Side-chain swaps in a nanobody against a Hymenobacter DUF4476 protein

The starting design is a 125-residue nanobody that sits with its CDR2 and CDR3 loops against a DUF4476 domain-containing protein from Hymenobacter sp. CRA2. The target sequence may be just one domain of that protein.

Target: MRARSFDDQKVVLAKQALAETDINSEDLRRLLSGIDFDRGRLELAKFAYAHVADRHNFYRVYDVFTFDASVREMQQYIEQNRGA

Starting design: QVQLVESGGGLVQAGGSLRLACIASGRTSDINAMAWFRQAPGKEREFVAAIRLDGGVAYYGESVKGRFTISRDNAKNTVYLQMNRLKPEDTAVYFCAAILRGKNRLDSSERFDFWGQGTQVTVSS

Backbone model:
């Protein structure tokens, strides 16, 4: 069983890559699929939201989450940051 | 089609251990993950644990974390649930379930495509 600390390294690398480029929703979904646990997926998805070029497709990202609570947390984040 | 058969249930004293097994047969190449759910009398079905068949990553419900371990046999289509430090509150029918590739939200029983018949676990004080 892989520990959550390996996800942390993947998240750091992904954030560094996203600092220099925008991403579409499907590529973000694939990137998140490479992370094992929802804590890391949520951290990356929240950071990445500002970099998503096609936000109308963002709902496709929700299928990567292992737990319903994670989907709700991401939806809550988006609602709190809508129009900001 | 996938068939799931549970075994290993029974009566055990509080503090004891049991090991459940779930054998999958049929078109098992289409399965993303296998999971255990449980249902006590008068209660809703509760997520216990899940394991992805690719990579073997395991997930646990909060009430069993640290006490239960889900594992798989790579050579067999078999998933195990090792249940340690059993409590009377663990008394339930335990169901094995399987979810098809392309699906997630492994804690949601309505997402699962195939179900076993269940095996009774009874923990006496």

Residues are numbered sequentially along each chain, with no antibody numbering scheme. All structures here are computed, and the effect of each swap is inferred from a predicted interface rather than measured.

The binder's CDR3, from Asn104 to Ser108, runs along the target's Phe65–Phe67 loop and reaches the helical residues on either side, including Asp63 and Asp68. In CDR2, Val57 and Tyr59 meet a second target loop, around Asp36 and Phe37, while Arg52 lies near the target's Arg41. From the binder's framework, Phe47 rests against the target's Phe67. Each candidate is made from the best design so far and compared with it.

Candidate 1. R52D reverses a charge in CDR2, where the binder's Arg52 hydrogen-bonds to the target's Thr66 and sits close to the like-charged Arg41. Once this swap is made, binding is expected to fall sharply relative to the starting design. The variant has no reliable placement on the target. An acid facing Arg41 looks attractive on paper, but arginine's length and shape may matter more here than the charge pairing.

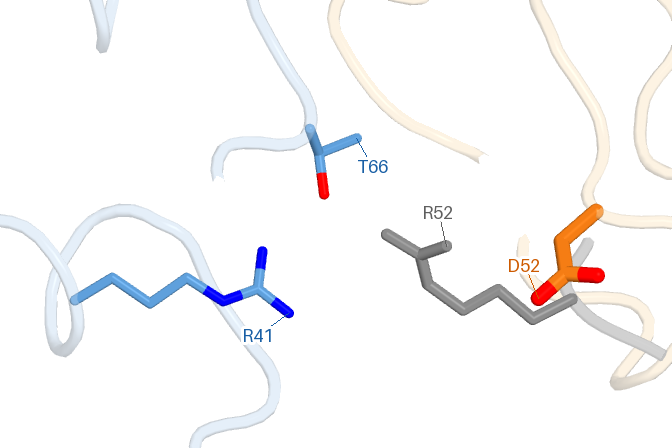
R52D beside the target's Arg41 and Thr66, with the old side chain in gray, the new one in orange and target residues in blue. Here and below, any dashes link polar atoms that lie close in one sampled model; only those that persist from model to model count as bonds in the text.

Candidate 2. R52G removes the same side chain altogether, taking away both its bond to the target's Thr66 and its charge near Arg41. This is probably a worse binder, and its position on the target is uncertain. Relieving the apparent repulsion does not seem to make up for whatever the arginine supplies, so Arg52 stays.

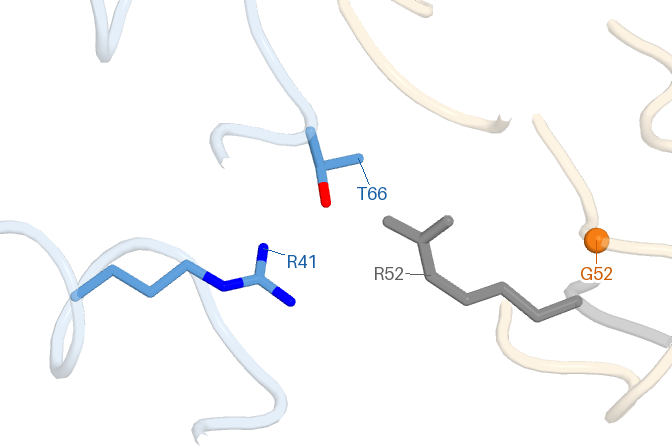
R52G with the target's Arg41 and Thr66.

Candidate 3. A58Y puts a large ring in place of a CDR2 alanine that only grazes the target's Met1 and Phe37. For A58Y, predicted binding is lower. No dependable arrangement emerges to show new contacts. The ring may crowd the edge of the site or disturb its binder neighbors, Val57 and Tyr59.

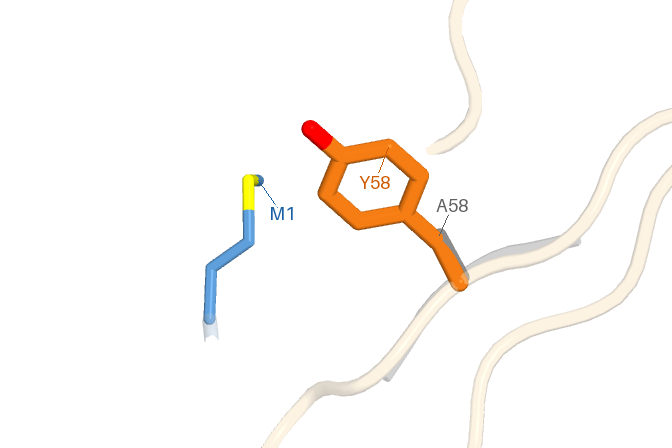
A58Y with the target's Met1.

Candidate 4. G55F adds an aromatic ring to CDR2 at a glycine that has no consistent contact with the target. With this swap, binding is expected to increase, and Phe55 is carried forward. The new ring lies against the target's Arg2, near the start of the chain. Aromatic faces pair well with arginine's flat, charged group and hydrocarbon stem, which may explain the gain.

The rest of the interface adjusts too. The binder's Arg105 gains a hydrogen bond to the backbone of the target's Tyr62 and a contact with Phe67. Meanwhile, the binder's Arg52 loses its bond to Thr66, and Asn104 no longer rests on Phe65.

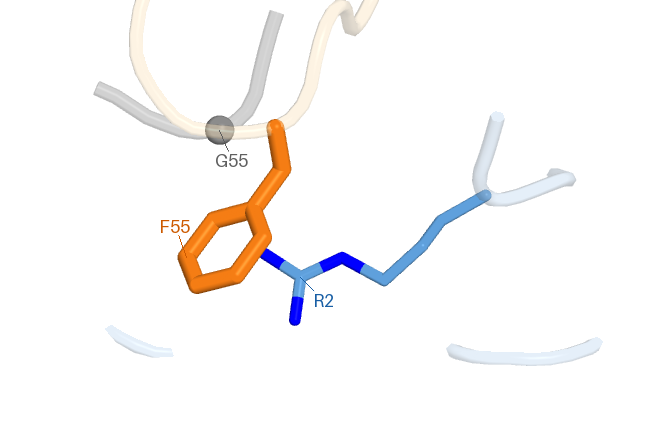
G55F with the target's Arg2.

Candidate 5. D107G removes an acid from CDR3. The binder's Asp107 touches the target's Phe67 and hydrogen-bonds to the backbone of Asp68, whose negative side chain is close by. The variant is probably a better binder, and it becomes the best design so far, with both Phe55 and Gly107.

Gly107 forms a backbone-to-backbone hydrogen bond with the target's Thr66. The binder's Arg105 also settles against Thr66, while giving up its own backbone's bond to Phe65. The likely benefits are less repulsion from Asp68 and a more pliable loop, though this swap cannot separate the two.

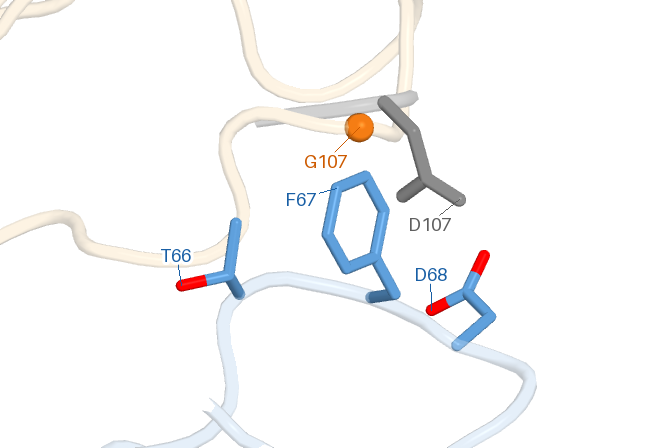
D107G with the target's Thr66, Phe67 and Asp68.

Candidate 6. Y59K replaces a CDR2 tyrosine that hydrogen-bonds to the backbone of the target's Asp36 and nestles against Phe37, Thr66 and Phe67. For Y59K, predicted binding is much lower, and the binder cannot be placed with any certainty. Tyrosine spans both target loops, and a flexible, charged lysine is probably a poor substitute for its broad ring.

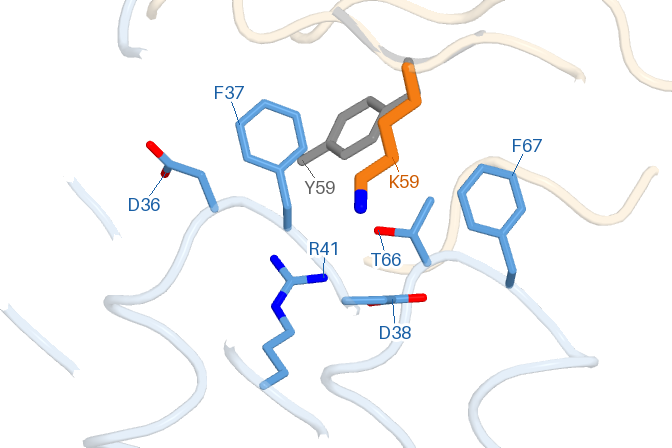
Y59K overlaid on the earlier design's pose, with target residues including Asp36, Phe37, Thr66 and Phe67.

Candidate 7. R105L puts a hydrophobic side chain into CDR3. The binder's Arg105 now hydrogen-bonds to the backbone of the target's Tyr62 and Phe65, lies along Thr66, Phe67 and Asp68, and forms a salt bridge with Asp68. Once leucine takes its place, binding is expected to drop steeply. No trustworthy complex results. Leucine offers nonpolar surface but has neither the charge nor the hydrogen-bond donors that this polar spot seems to need.

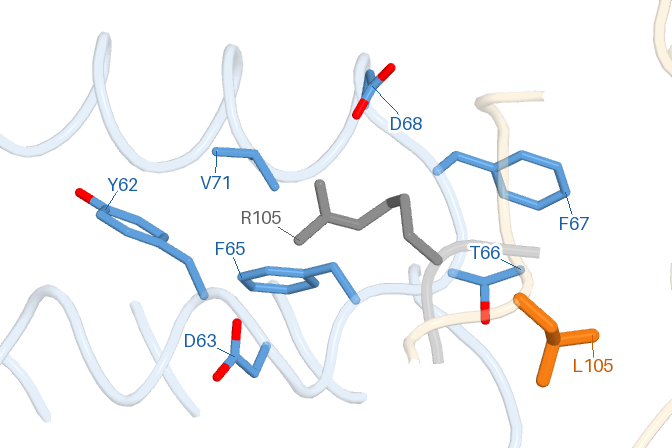
R105L overlaid on the earlier design's pose, with target residues including Tyr62, Phe65, Thr66, Phe67 and Asp68.

Candidate 8. R105F puts a flat ring in place of the same arginine, with its bonds to the target backbone and its salt bridge to Asp68. This is probably a far worse binder, again without a well-defined fit. Phenylalanine is larger than leucine but just as unable to make those polar interactions, which suggests that bulk alone is not enough.

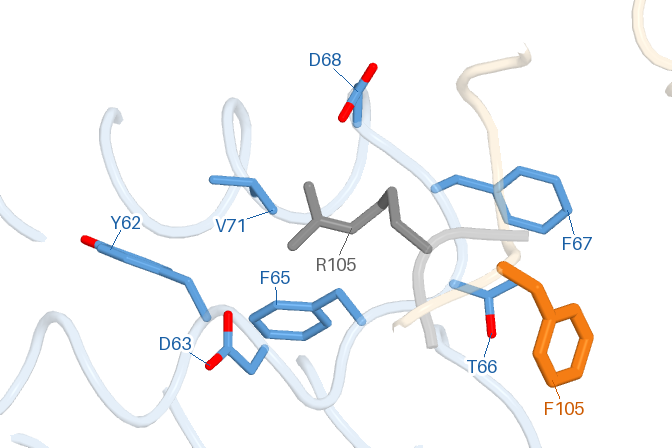
R105F overlaid on the earlier design's pose, with target residues including Tyr62, Phe65, Thr66, Phe67 and Asp68.

Candidate 9. G56Y adds a ring next to the binder's Phe55, at a CDR2 glycine that just brushes the target's Met1. For G56Y, predicted binding is far lower, and the binding arrangement is unresolved. So slight an original contact does not explain the loss. The loop may need a backbone shape that glycine adopts easily, or it may lack room for another ring.

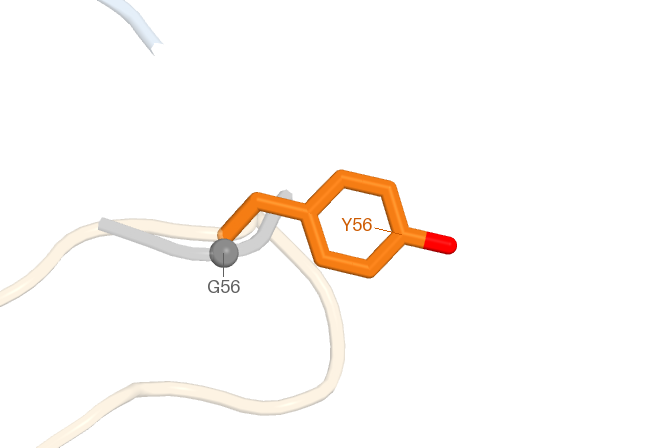
G56Y overlaid on the earlier design's pose, with no target residue close enough to draw.

Candidate 10. L106N makes a CDR3 side chain polar. The binder's Leu106 leans on the target's Thr66, and their backbones share a hydrogen bond. With asparagine here, binding is expected to decrease greatly, and the binder finds no convincing position. Asparagine could in principle keep the backbone bond, so the loss probably traces to the side chain. Leucine's nonpolar bulk may cover Thr66 and hold the loop in place.

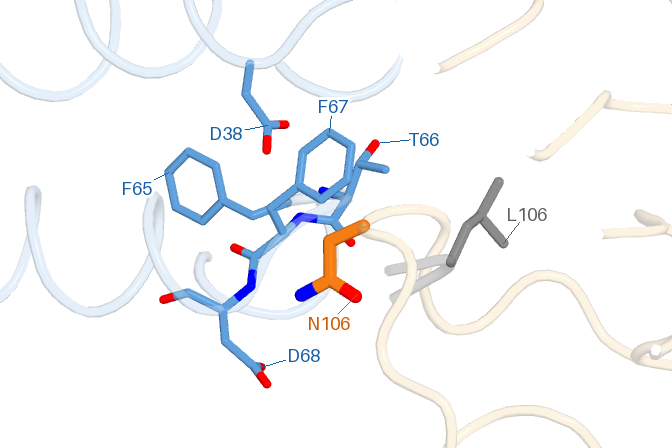
L106N overlaid on the earlier design's pose, with target residues including Phe65, Thr66 and Phe67.

Candidate 11. Y59E puts an acid where the binder's tyrosine meets the target's Phe37, Thr66 and Phe67 and bonds to the Asp36 backbone. The result is probably a much weaker binder, with no reliable structure for the complex. Since lysine and glutamate both fare poorly, the missing ring is a likelier cause than the sign of the charge.

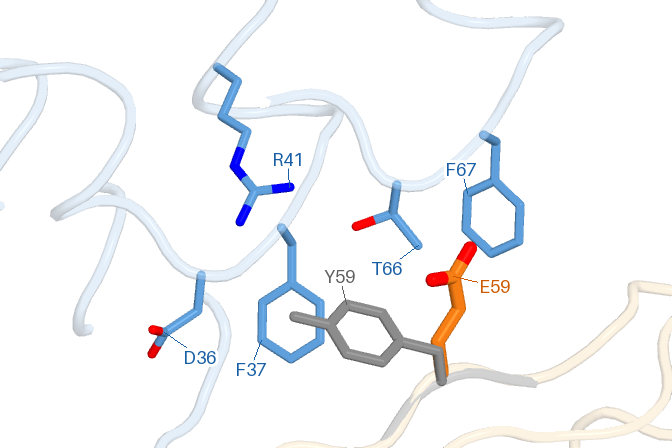
Y59E overlaid on the earlier design's pose, with target residues including Asp36, Phe37, Thr66 and Phe67.

Candidate 12. R111K exchanges one positive side chain for another at a CDR3 position with no lasting target contact. For R111K, predicted binding is higher, so Lys111 joins Phe55 and Gly107 in the best design so far. The lysine makes no consistent contact either, leaving the gain unexplained by the interface. An indirect effect on the shape of CDR3 is possible.

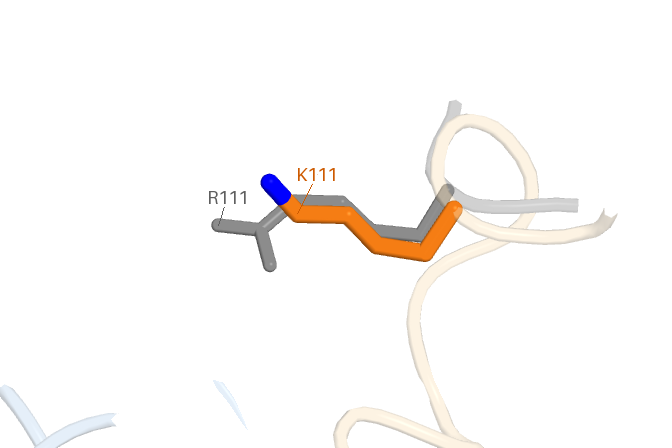
R111K, with no target residue close enough to draw.

Candidate 13. Y59R offers a long side chain with a flat tip in place of the tyrosine that links the target's Asp36–Phe37 and Thr66–Phe67 loops. Once this swap is made, binding is expected to decline sharply, and the variant's placement is doubtful. Arginine can stack and donate hydrogen bonds, but it apparently cannot match a neutral aromatic ring between the target's phenylalanines.

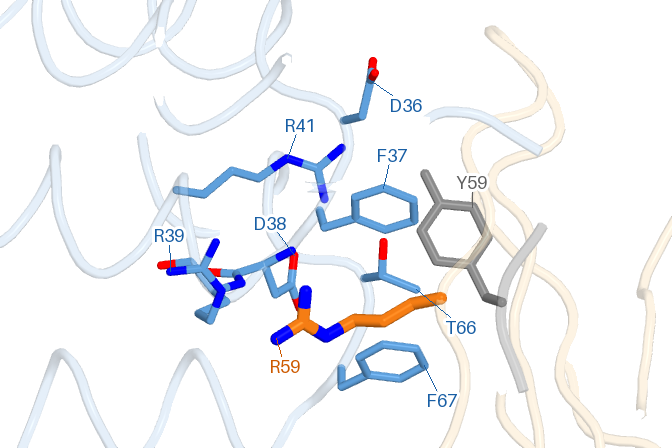
Y59R with target residues including Asp36, Phe37, Thr66 and Phe67.

Candidate 14. F55L replaces the CDR2 ring that lies against the target's Arg2 with a branched, nonpolar side chain. This is probably a far poorer binder, and no clear docking arrangement emerges. Taken with G55F, the result suggests that the benefit comes from an aromatic face beside the arginine, which hydrophobicity alone does not reproduce.

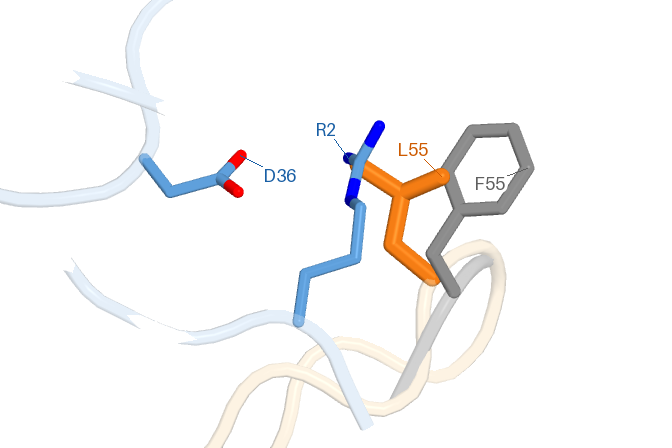
F55L overlaid on the earlier design's pose, with the target's Arg2 and Asp36.

Candidate 15. V57S shrinks a CDR2 valine that now sits against the target's Asp36 and Phe37. For V57S, predicted binding is much lower, with no secure fit to inspect. Serine is smaller and polar, so it probably leaves Phe37 less well covered. Valine's branching may also help keep this part of the binder extended.

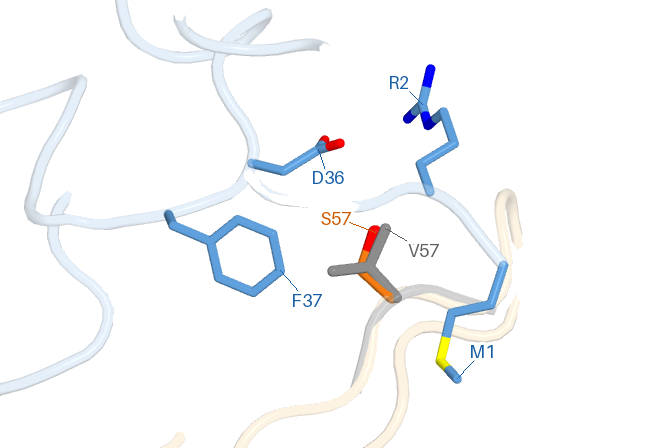
V57S overlaid on the earlier design's pose, with the target's Met1, Arg2, Asp36 and Phe37.

Candidate 16. N104D turns an amide into an acid in CDR3, where the binder's Asn104 hydrogen-bonds to the backbone of the target's Asp63. With aspartate here, binding is expected to fall a long way, and the complex is poorly defined. The shape hardly changes, but the side chain loses its hydrogen-bond donor and brings negative charge toward the acidic Asp63. Either could account for the loss.

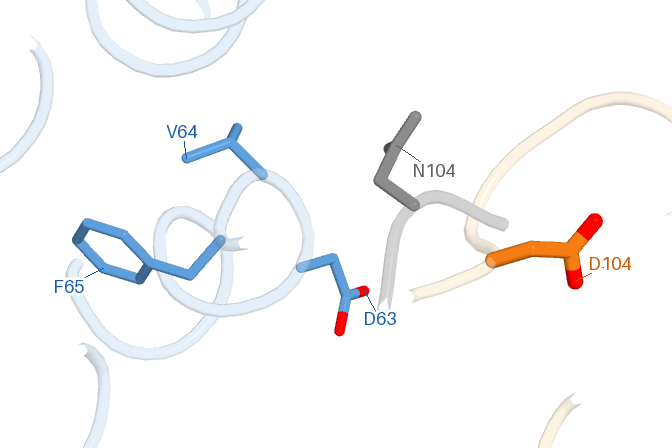
N104D overlaid on the earlier design's pose, with the target's Asp63, Val64 and Phe65.

Candidate 17. R52T puts a short, neutral side chain in place of the binder's Arg52, which remains near the target's Arg41 but no longer bonds to Thr66. This is probably a much worse binder, and its placement is unreliable. The contacts do not explain why, since the only interaction removed looks repulsive. As aspartate and glycine also lose ground, arginine may fill space or support the binder's own loops.

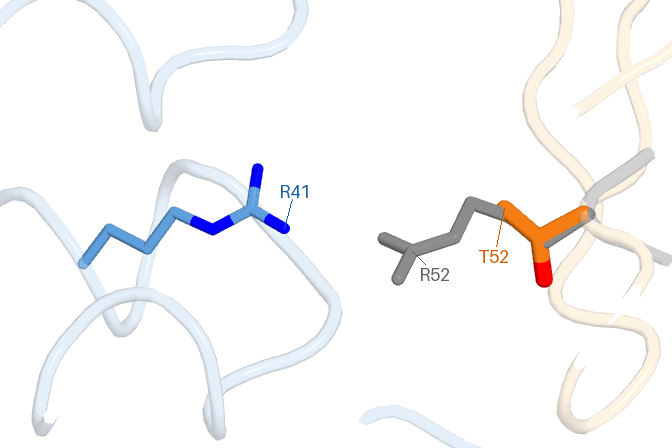
R52T with the target's Arg41.

The best design overall is candidate 12, which carries G55F, D107G and R111K. It is predicted to bind far better than the starting design, and its interface is modelled with confidence.

Final design: QVQLVESGGGLVQAGGSLRLACIASGRTSDINAMAWFRQAPGKEREFVAAIRLDFGVAYYGESVKGRFTISRDNAKNTVYLQMNRLKPEDTAVYFCAAILRGKNRLGSSEKFDFWGQGTQVTVSS

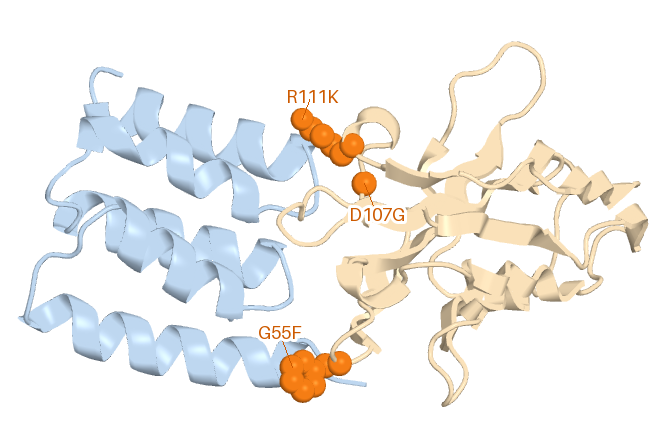
The whole final complex, with the target in pale blue, the binder in pale orange and the side chains that differ from the start as orange spheres.

The predictions favor a binder that holds both target loops, using mostly aromatic and nonpolar side chains in CDR2. They favor tyrosine at binder position 59 to bridge the target's Phe37 and Phe67, valine at 57 against Phe37, and phenylalanine at 55 against Arg2. In CDR3, they favor asparagine at 104 for the target's Asp63 backbone, arginine at 105 for backbone hydrogen bonds and the Asp68 salt bridge, and leucine at 106 and glycine at 107 along Thr66. The binder's Phe47 and Ser108 also contact Phe67 and Asp68 respectively, but neither is tested. Arginine at 52 and lysine at 111 are preferred for reasons the contacts leave open.

The same predictions argue against acids at binder positions 104 and 107, near the target's Asp63 and Asp68, and against charged residues at 59. They also disfavor nonpolar replacements at 105, leucine at 55, smaller or more polar side chains at 57 and 106, and tyrosine at 56 or 58. Nearby like charges are not always worth removing: taking one away at 107 improves predicted binding, while every replacement tried at 52 weakens it.